The target was an HMA domain-containing protein from Cytophagales: MSIILFVTNIQHSDLEMLGAVLGDIPGVVKWTIDLEDCDHVLRIVGNGVCSDMLQGKLNEAGFTCRRMLDS

The starting antibody Fv, numbered sequentially along each chain, was: VH: QVQLQQSGAELVKPGASVKISCKASGYTFTDLFMNWVKQRPGKGLEWIGQIYPKIGYINYNGKFKGKATLTADKSSSTAYMQFSSLTSEDSAVYFCARESEGDGFGLDYWGQGTTLTVSS VL: DIQMTQTTSSLSASLGDRVSISCRASQDVILQLNWYQQKPDGTVKLLIHYASTLHSGVPSRFSGSGFGTDYSLTITNLEQEDIATYFCQQEFIYPSTFGAGTKLEIK

Predicted structure:
């Protein structure tokens, strides 16, 4: 299992569409969202999930996202 | 065997600061979020926030922004929570709890709790 | 913030009984709902995660169910060791939130 964090433009009104997009991606186990801060961080826990592929799928659905870097 | 060992009870005066520690063992400290939870009688459990030690990402409950500061020391596998400007409302038991290593759902190991008493 | 409501604050039952504890979320938490047991000495254990998945080492007499906004924890064949307070928690939309707890007593 790996944890992938994205900074996004996701809003509360997007959550149904987001759930549909993520539900179609093999290996996504859990997703959570923080809408309280300005970064609207999306957290994904996945098994065998590529972060570049996730970003591509989210961008195709109209979401702006970029990965938080490991330090 | 996973263990979260918290620092001992604190008795402090209003306006003081305190730093509570949570030393992790039995797993890779940087792989999982560490969470902090407040428990007061009559208020139940309140989630304070979490830290992801691998990259230093911190997510605070807005109610505790400016009150609590979360940090982690990767070299000692220790998470810290510091409070400032303490009042009697901050008297509580405080827990650290890690996120599950398995499928990522739930807080599967909890520290023993640290009792903080703020008395005038 | 998502509110988690446990309407029953305390519950009395007899050894061997079956009890259910309710938890309602103020909005859909997409099964990202956990149950915890806190013993009288203060120790906390995860019982159920993802609404219905039994955590490793937890007795099979504990079970979870529900979806959307309505969830429950069921305990069968109550034992003395089940004297505790039970909390639900959502982990879908941050800040994560807990129910107020349900104290179980054995009469």
């Amino acid at each position: 299992m790996s944890i992938i964090l994205f900074v996004t433009n996701i809003q509360h009104s997007d959550l149904e569409m987001l759930g549909a997009v993520l539900g179609d991606i093999p290996g996504v186990v859990k997703w959570t969202i923080d809408l309280e801060d300005c970064d609207h961080v999306l957290r994904i826990v996945g098994n065998g999930v590529c972060s570049d592929m996730l970003q591509g799928k989210l961008n195709e659905a109209g979401f702006t996202c970029r990965r938080m870097l490991d330090s | 065997q996973v263990q979260l060992q918290q620092s001992g009870a604190e008795l402090v005066k209003p306006g003081a600061s305190v730093k509570i520690s949570c030393k992790a063992s039995g797993y890779t400290f940087t792989d999982l979020f560490m969470n902090w939870v407040k428990q007061r009688p009559g208020k139940g459990l309140e989630w304070i926030g979490q830290i992801y030690p691998k990259i230093g990402y911190i997510n605070y409950n807005g109610k505790f922004k400016g009150k609590a500061t979360l940090t982690a020391d990767k070299s000692s596998s220790t998470a810290y929570m510091q409070f400032s400007s303490l009042t009697s409302e901050d008297s509580a038991v405080y827990f650290c709890a890690r996120e599950s290593e398995g499928d990522g759902f739930g807080l599967d190991y909890w520290g023993q709790g640290t009792t903080l008493t703020v008395s005038s | 913030d998502i509110q988690m409501t446990q309407t029953t604050s305390s519950l009395s039952a007899s050894l061997g009984d079956r009890v259910s504890i309710s938890c309602r979320a103020s909005q859909d938490v997409i099964l990202q709902l956990n149950w915890y047991q806190q013993k009288p000495d203060g120790t906390v254990k995860l019982l159920i995660h993802y609404a219905s998945t039994l955590h490793s080492g937890v007795p099979s007499r504990f079970s979870g169910s529900g979806f959307g906004t309505d969830y429950s924890l069921t305990i069968t064949n109550l034992e003395q060791e089940d004297i505790a307070t039970y909390f639900c928690q959502q982990e879908f939309i941050y800040p994560s939130t807990f129910g107020a707890g349900t104290k179980l007593e054995i009469k």

All structures and binding effects here were inferred by computation, not observed.

The first mutant was heavy I55->L + heavy G104->R. Heavy I55 had packed on target M68 and D70, and heavy G104 made a backbone hydrogen bond to target K30. Its predicted binding was weaker than that of the starting design. The leucine added target L5 and L69 and the arginine kept the backbone bond, but light E91 lost its salt bridge to target K30, perhaps disturbed by the added positive charge.

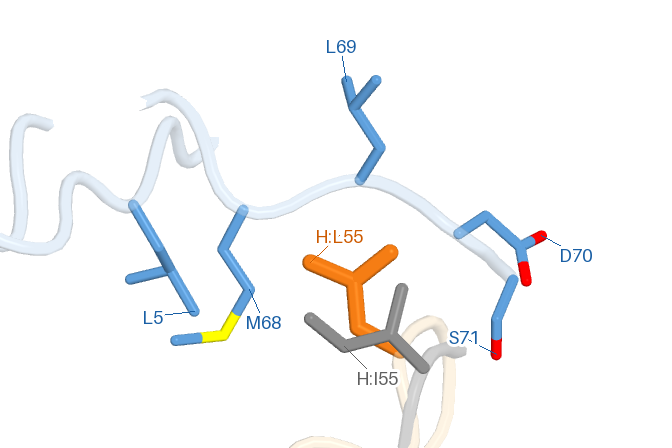
Heavy I55->L beside target L5, M68, L69 and D70, with the old side chain gray, the new one orange and the target blue. Dashes in these pictures mark polar contacts in a single prediction; only those that persist from model to model count as bonds in the text.

Next came heavy K54->F + heavy I55->F + light F92->H. Heavy K54 had grazed target D70, which heavy I55 packed against, while light F92 lay on target W31 and paired backbones with target I33. Predicted binding went down sharply, and no reliable pose emerged. Two adjacent rings may have crowded the heavy loop, or histidine may have covered the tryptophan poorly.

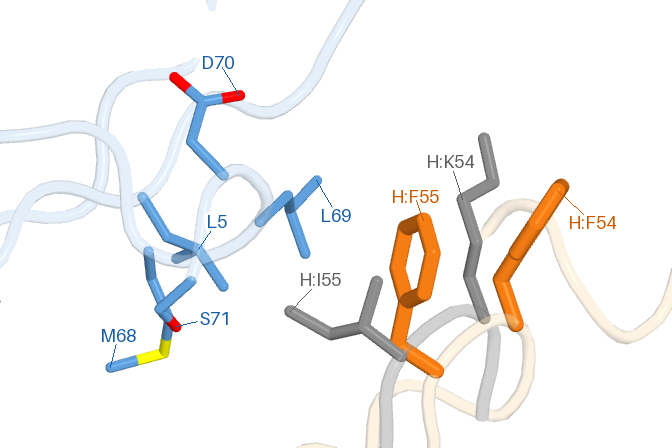
Heavy K54->F + heavy I55->F near target L5, M68, L69 and D70.

In heavy D103->Y + light I30->R, the aspartate had only brushed target M1, V29 and V45, and the isoleucine had packed on target W31. This mutant was expected to bind more avidly than the starting design and became the best design so far. The tyrosine packed on target M1 and V29, and the arginine stayed on target W31, possibly adding a cation–π attraction. Either could have been responsible.

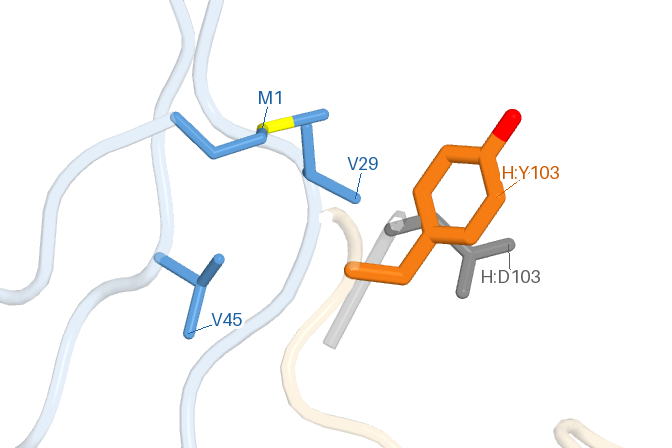
Heavy D103->Y beside target M1, V29 and V45.

Light E91->L + light I93->N replaced the salt-bridge partner of target K30 and a side chain resting on target I33. These mutations lowered predicted binding greatly, leaving no dependable pose. Both plausibly mismatched their surroundings, offering a hydrocarbon to a charge and an amide to a hydrophobic patch.

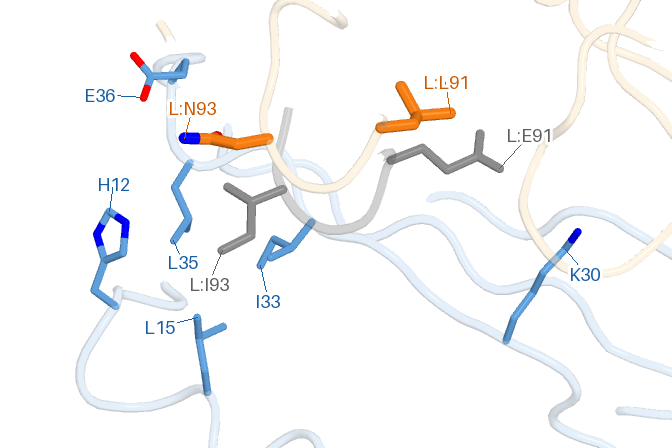
Light E91->L + light I93->N among target H12, L15, K30 and I33.

Heavy F33->Y + light E91->R altered the ring lying on target I3, L5 and R43, along with that same salt-bridging glutamate. Affinity was predicted to decrease steeply, and the complex could not be placed with confidence. Arginine facing target K30 would probably turn attraction into repulsion, though the new hydroxyl may also have mattered.

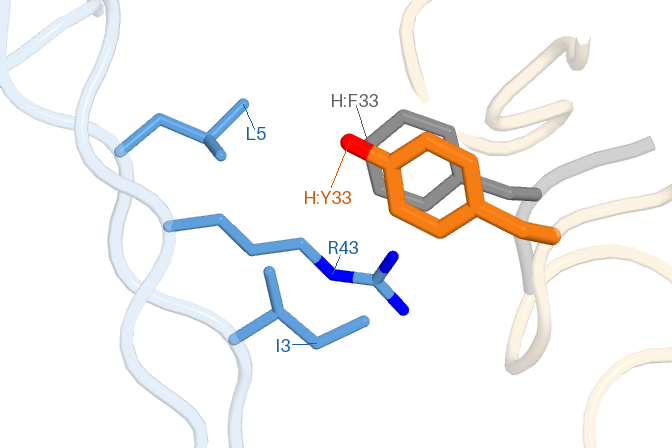
Heavy F33->Y beside target I3, L5 and R43.

With heavy D31->Y + heavy Y103->F, the outgoing aspartate had skimmed target I3 and the outgoing tyrosine had packed on target M1 and V29. The mutant was modelled as a poorer binder than the best design so far. Both new rings merely reproduced the old contacts, while backbone hydrogen bonds from heavy G104 to target K30 and heavy G62 to target E36 disappeared, suggesting a small shift in seating.

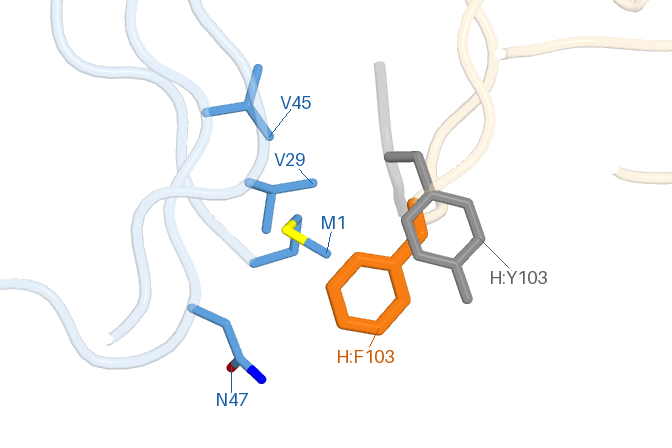
Heavy Y103->F near target M1, V29 and V45.

Heavy Y52->W + heavy S100->K + heavy Y103->D changed a ring on target I3 and L5, a serine without a stable contact, and the tyrosine on target M1 and V29. Predicted binding was stronger than that of the best design so far, and all three were carried forward. The tryptophan met the same two residues, perhaps covering them more fully, while the lysine found no lasting partner. The restored aspartate hardly touched the target, so a ring at heavy 103 appeared dispensable.

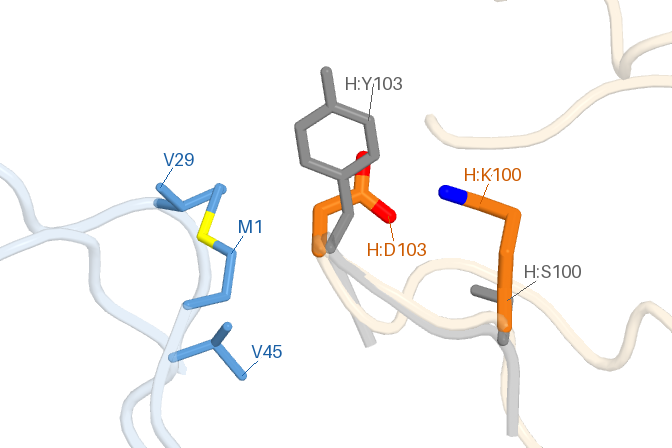
Heavy S100->K + heavy Y103->D near target M1, V29 and V45.

In heavy G102->P + heavy G104->D + light I93->V, heavy G102 had grazed target M1 and V45, heavy G104 had hydrogen-bonded to target K30, and light I93 had packed on target L15 and I33. Computed binding went down. The proline packed on target M1 and the aspartate kept the backbone bond, but the valine no longer reached target L15. That lost packing, or a loop strained by losing two glycines, could explain the drop.

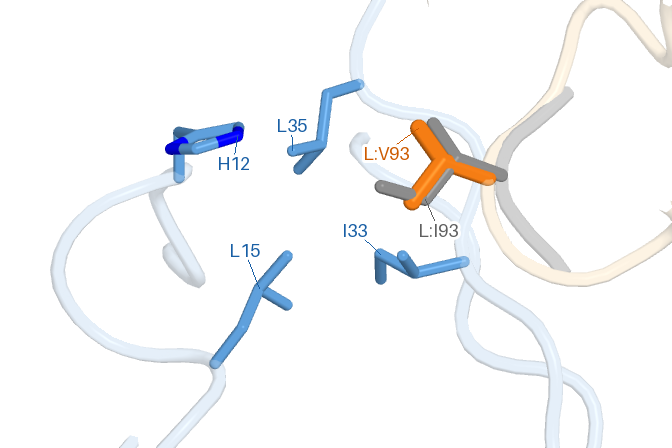
Light I93->V beside target L15 and I33.

Heavy G102->E + light I93->F revisited the glycine near target M1 and V45 and the isoleucine on target L15 and I33. This mutant was expected to bind more avidly and took over as the best design so far. The glutamate only brushed target M1, while the phenylalanine packed on both hydrophobic residues. Light E91 and light D1 gained backbone hydrogen bonds to target T32 and E36, respectively, although heavy I55 and Y57 each shed a contact. The larger ring may have seated the light chain better, but it was not tested alone.

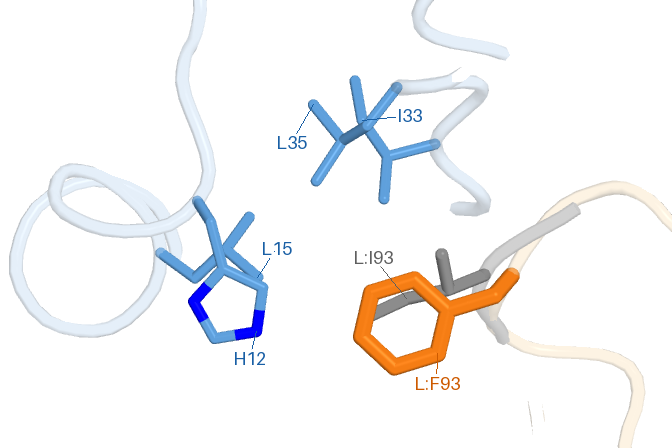
Light I93->F beside target L15 and I33.

Light E91->N + light Y94->S replaced the glutamate holding target K30 and T32, and the tyrosine that lay across target T32 and D34 while pairing backbones with target I33. The pair cut predicted binding severely and gave no trustworthy pose. Asparagine cannot form the salt bridge, and serine presumably left much of the strand uncovered.

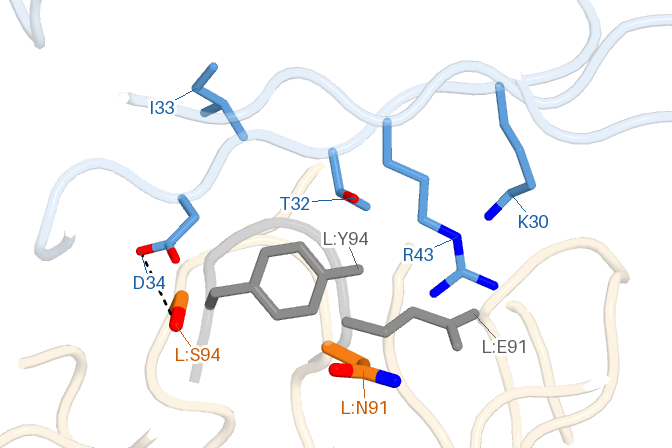
Light E91->N + light Y94->S along target K30, T32, I33 and D34.

Then came heavy F33->W + heavy E101->N + light Q32->Y. Heavy F33 had packed on target I3 and R43, heavy E101 had skimmed target M1, and light Q32 had rested on target K30 while hydrogen-bonding to the backbone of target W31. Affinity was predicted to decrease greatly, with no convincing pose. The bulkier rings may not have fitted, and tyrosine was unlikely to reproduce the glutamine's bond.

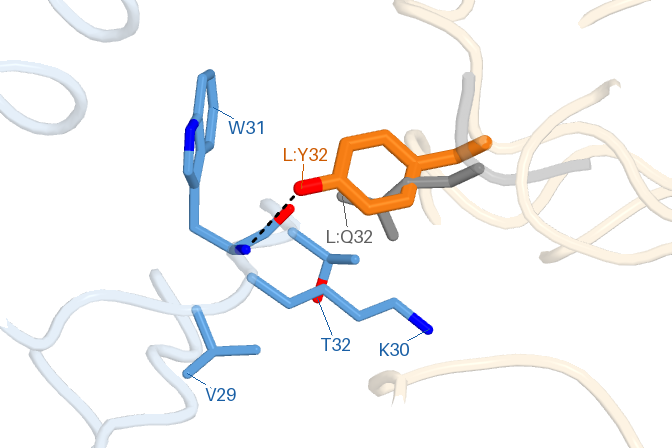
Light Q32->Y beside target V29, K30, W31 and T32.

Heavy K100->S + light R30->I reverted a lysine that just reached target M1 and the arginine on target W31. In the model this mutant was a badly compromised binder. Neither restored residue held a stable contact, and hydrogen bonds to target T32, D34 and E36 vanished. Isoleucine had reached target W31 in the starting design, so the longer arginine may have mattered more in this background, though the lysine could also have contributed.

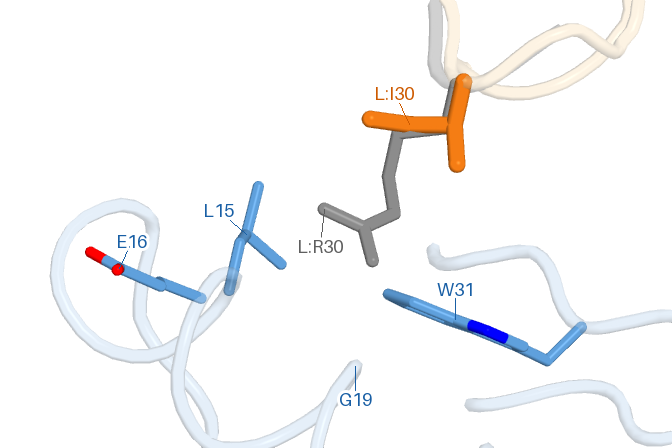
Light R30->I near target L15, E16, G19 and W31.

Heavy Y57->Q + heavy G104->T + light Y94->L changed the ring on target L5 and M68, the glycine bonded to target K30, and the ring on target T32 and D34. Predicted binding was far weaker than that of the best design so far. The glutamine kept both partners and the threonine even gained contacts, but the leucine lost target T32, and hydrogen bonds from heavy N59 and light E91 disappeared. The tyrosines' broad faces probably supplied packing that smaller side chains could not.

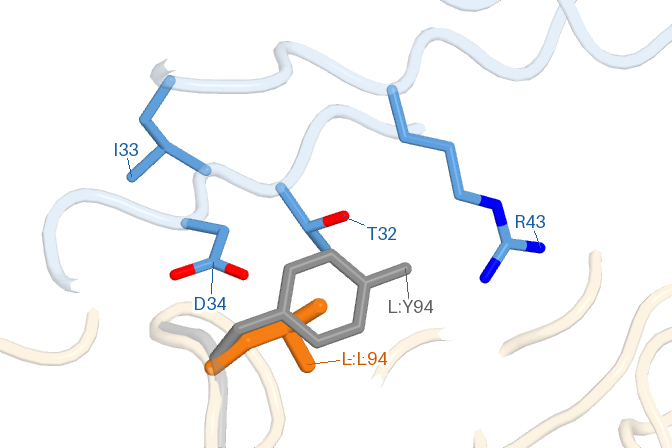
Light Y94->L beside target T32, I33, D34 and R43.

Heavy D31->R + heavy D103->Y + light E91->K replaced two aspartates that lightly touched target M1 and its surroundings, plus the glutamate paired with target K30. Computed binding went down steeply, without a reliable pose. Tyrosine at heavy 103 had been tolerated earlier, making the lysine facing target K30 a likelier cause.

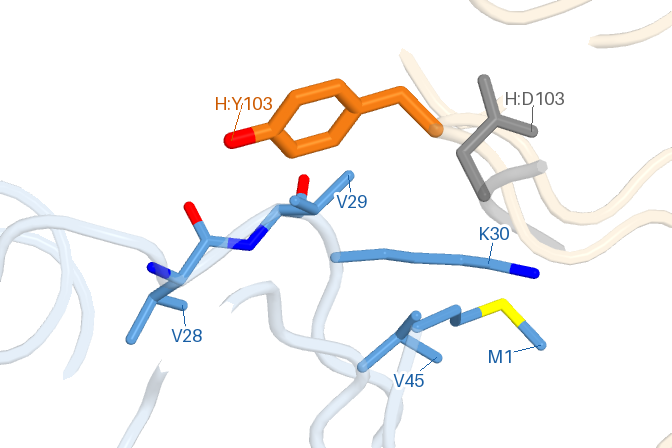
Heavy D103->Y, laid onto the earlier design's pose, near target M1, V29, K30 and V45.

In light R30->Q + light F93->I + light Y94->K, the old residues had covered target W31, target L15 and I33, and target T32 and D34, respectively. The mutant was expected to bind much less avidly. The glutamine lost hold of the tryptophan and the isoleucine only grazed its patch. The lysine kept the backbone pairing and its contact with target D34 but came close to target R43, probably adding repulsion to the lost packing.

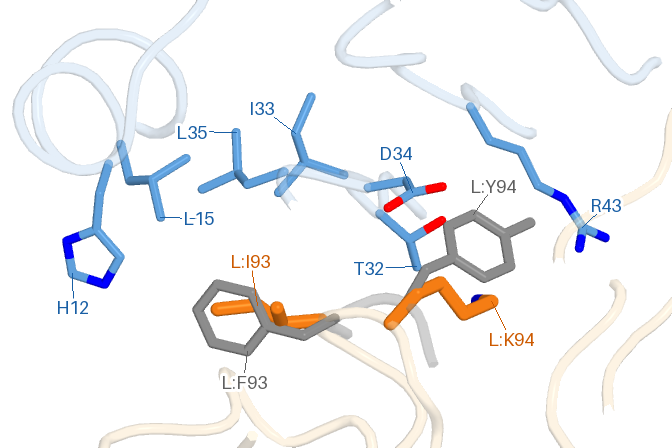
Light F93->I + light Y94->K among target L15, T32, I33, D34 and R43.

Heavy L32->I + heavy N59->L exchanged a leucine brushing target M1 and an asparagine hydrogen-bonded to target D34. These mutations lowered predicted binding. The isoleucine had no stable contact, and the new leucine could not hydrogen-bond to the carboxylate, a loss that a new bond from light Y94 to target R43 apparently did not offset.

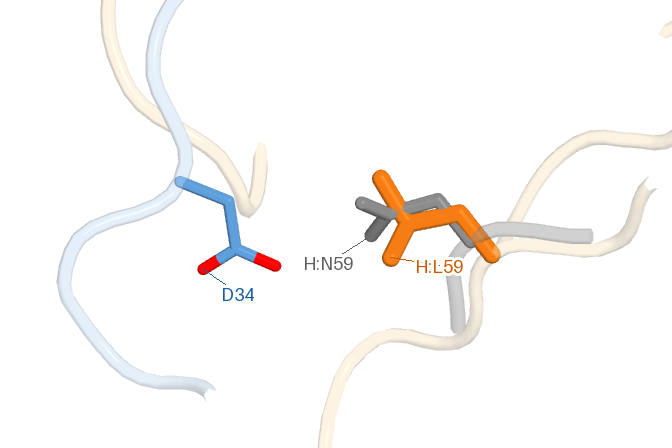
Heavy N59->L beside target D34.

Heavy Y57->E + light E91->K replaced the ring on target L5 and M68 and the partner of target K30. Affinity was predicted to decrease sharply, and no credible pose was found. A carboxylate on a hydrophobic patch and a lysine facing a lysine were both likely liabilities.

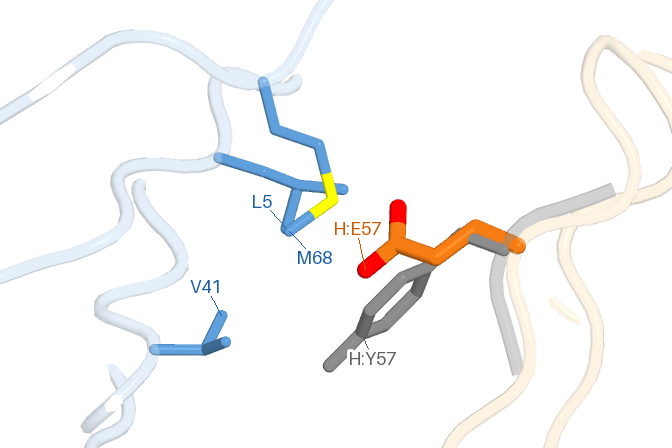
Heavy Y57->E, laid onto the earlier design's pose, near target L5, V41 and M68.

The best design overall carried heavy Y52->W + heavy S100->K + heavy G102->E + light I30->R + light I93->F. It had a confidently modelled interface and was predicted to bind far better than the starting design: VH: QVQLQQSGAELVKPGASVKISCKASGYTFTDLFMNWVKQRPGKGLEWIGQIWPKIGYINYNGKFKGKATLTADKSSSTAYMQFSSLTSEDSAVYFCAREKEEDGFGLDYWGQGTTLTVSS VL: DIQMTQTTSSLSASLGDRVSISCRASQDVRLQLNWYQQKPDGTVKLLIHYASTLHSGVPSRFSGSGFGTDYSLTITNLEQEDIATYFCQQEFFYPSTFGAGTKLEIK

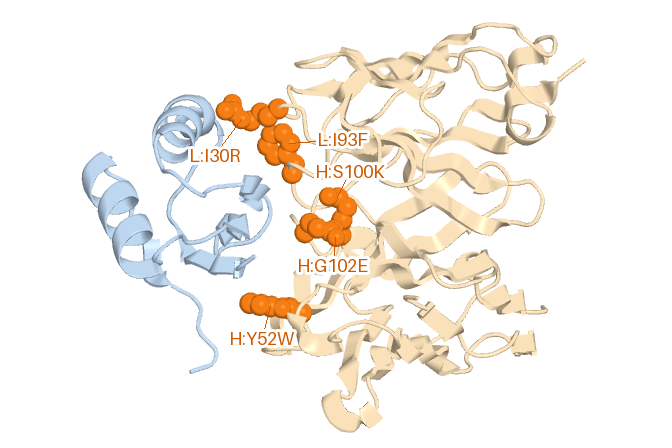
The final complex, with the target pale blue, the binder pale orange and side chains that differ from the start as orange spheres.

The predictions favored a binder that gripped the target strand from K30 to D34. That meant glutamate at light 91 for target K30, glutamine at light 32 for the backbone of target W31, and arginine at light 30 on its ring. It also meant aromatics at light 92, 93 and 94, with the outer two pairing backbones with target I33 and the middle one covering target L15 and I33. On the heavy chain, they favored the rings of F33, W52 and Y57 over target I3, L5 and M68, with E99 paired to target R43, N59 bonded to target D34, and G104 and F105 against target K30.

Because mutations always came in groups, these preferences remained inferences. The predictions argued most consistently against replacing light E91, and also against shrinking light 93 or 94, enlarging heavy F33, substituting heavy G104, or bringing positive charge up to target K30 or R43.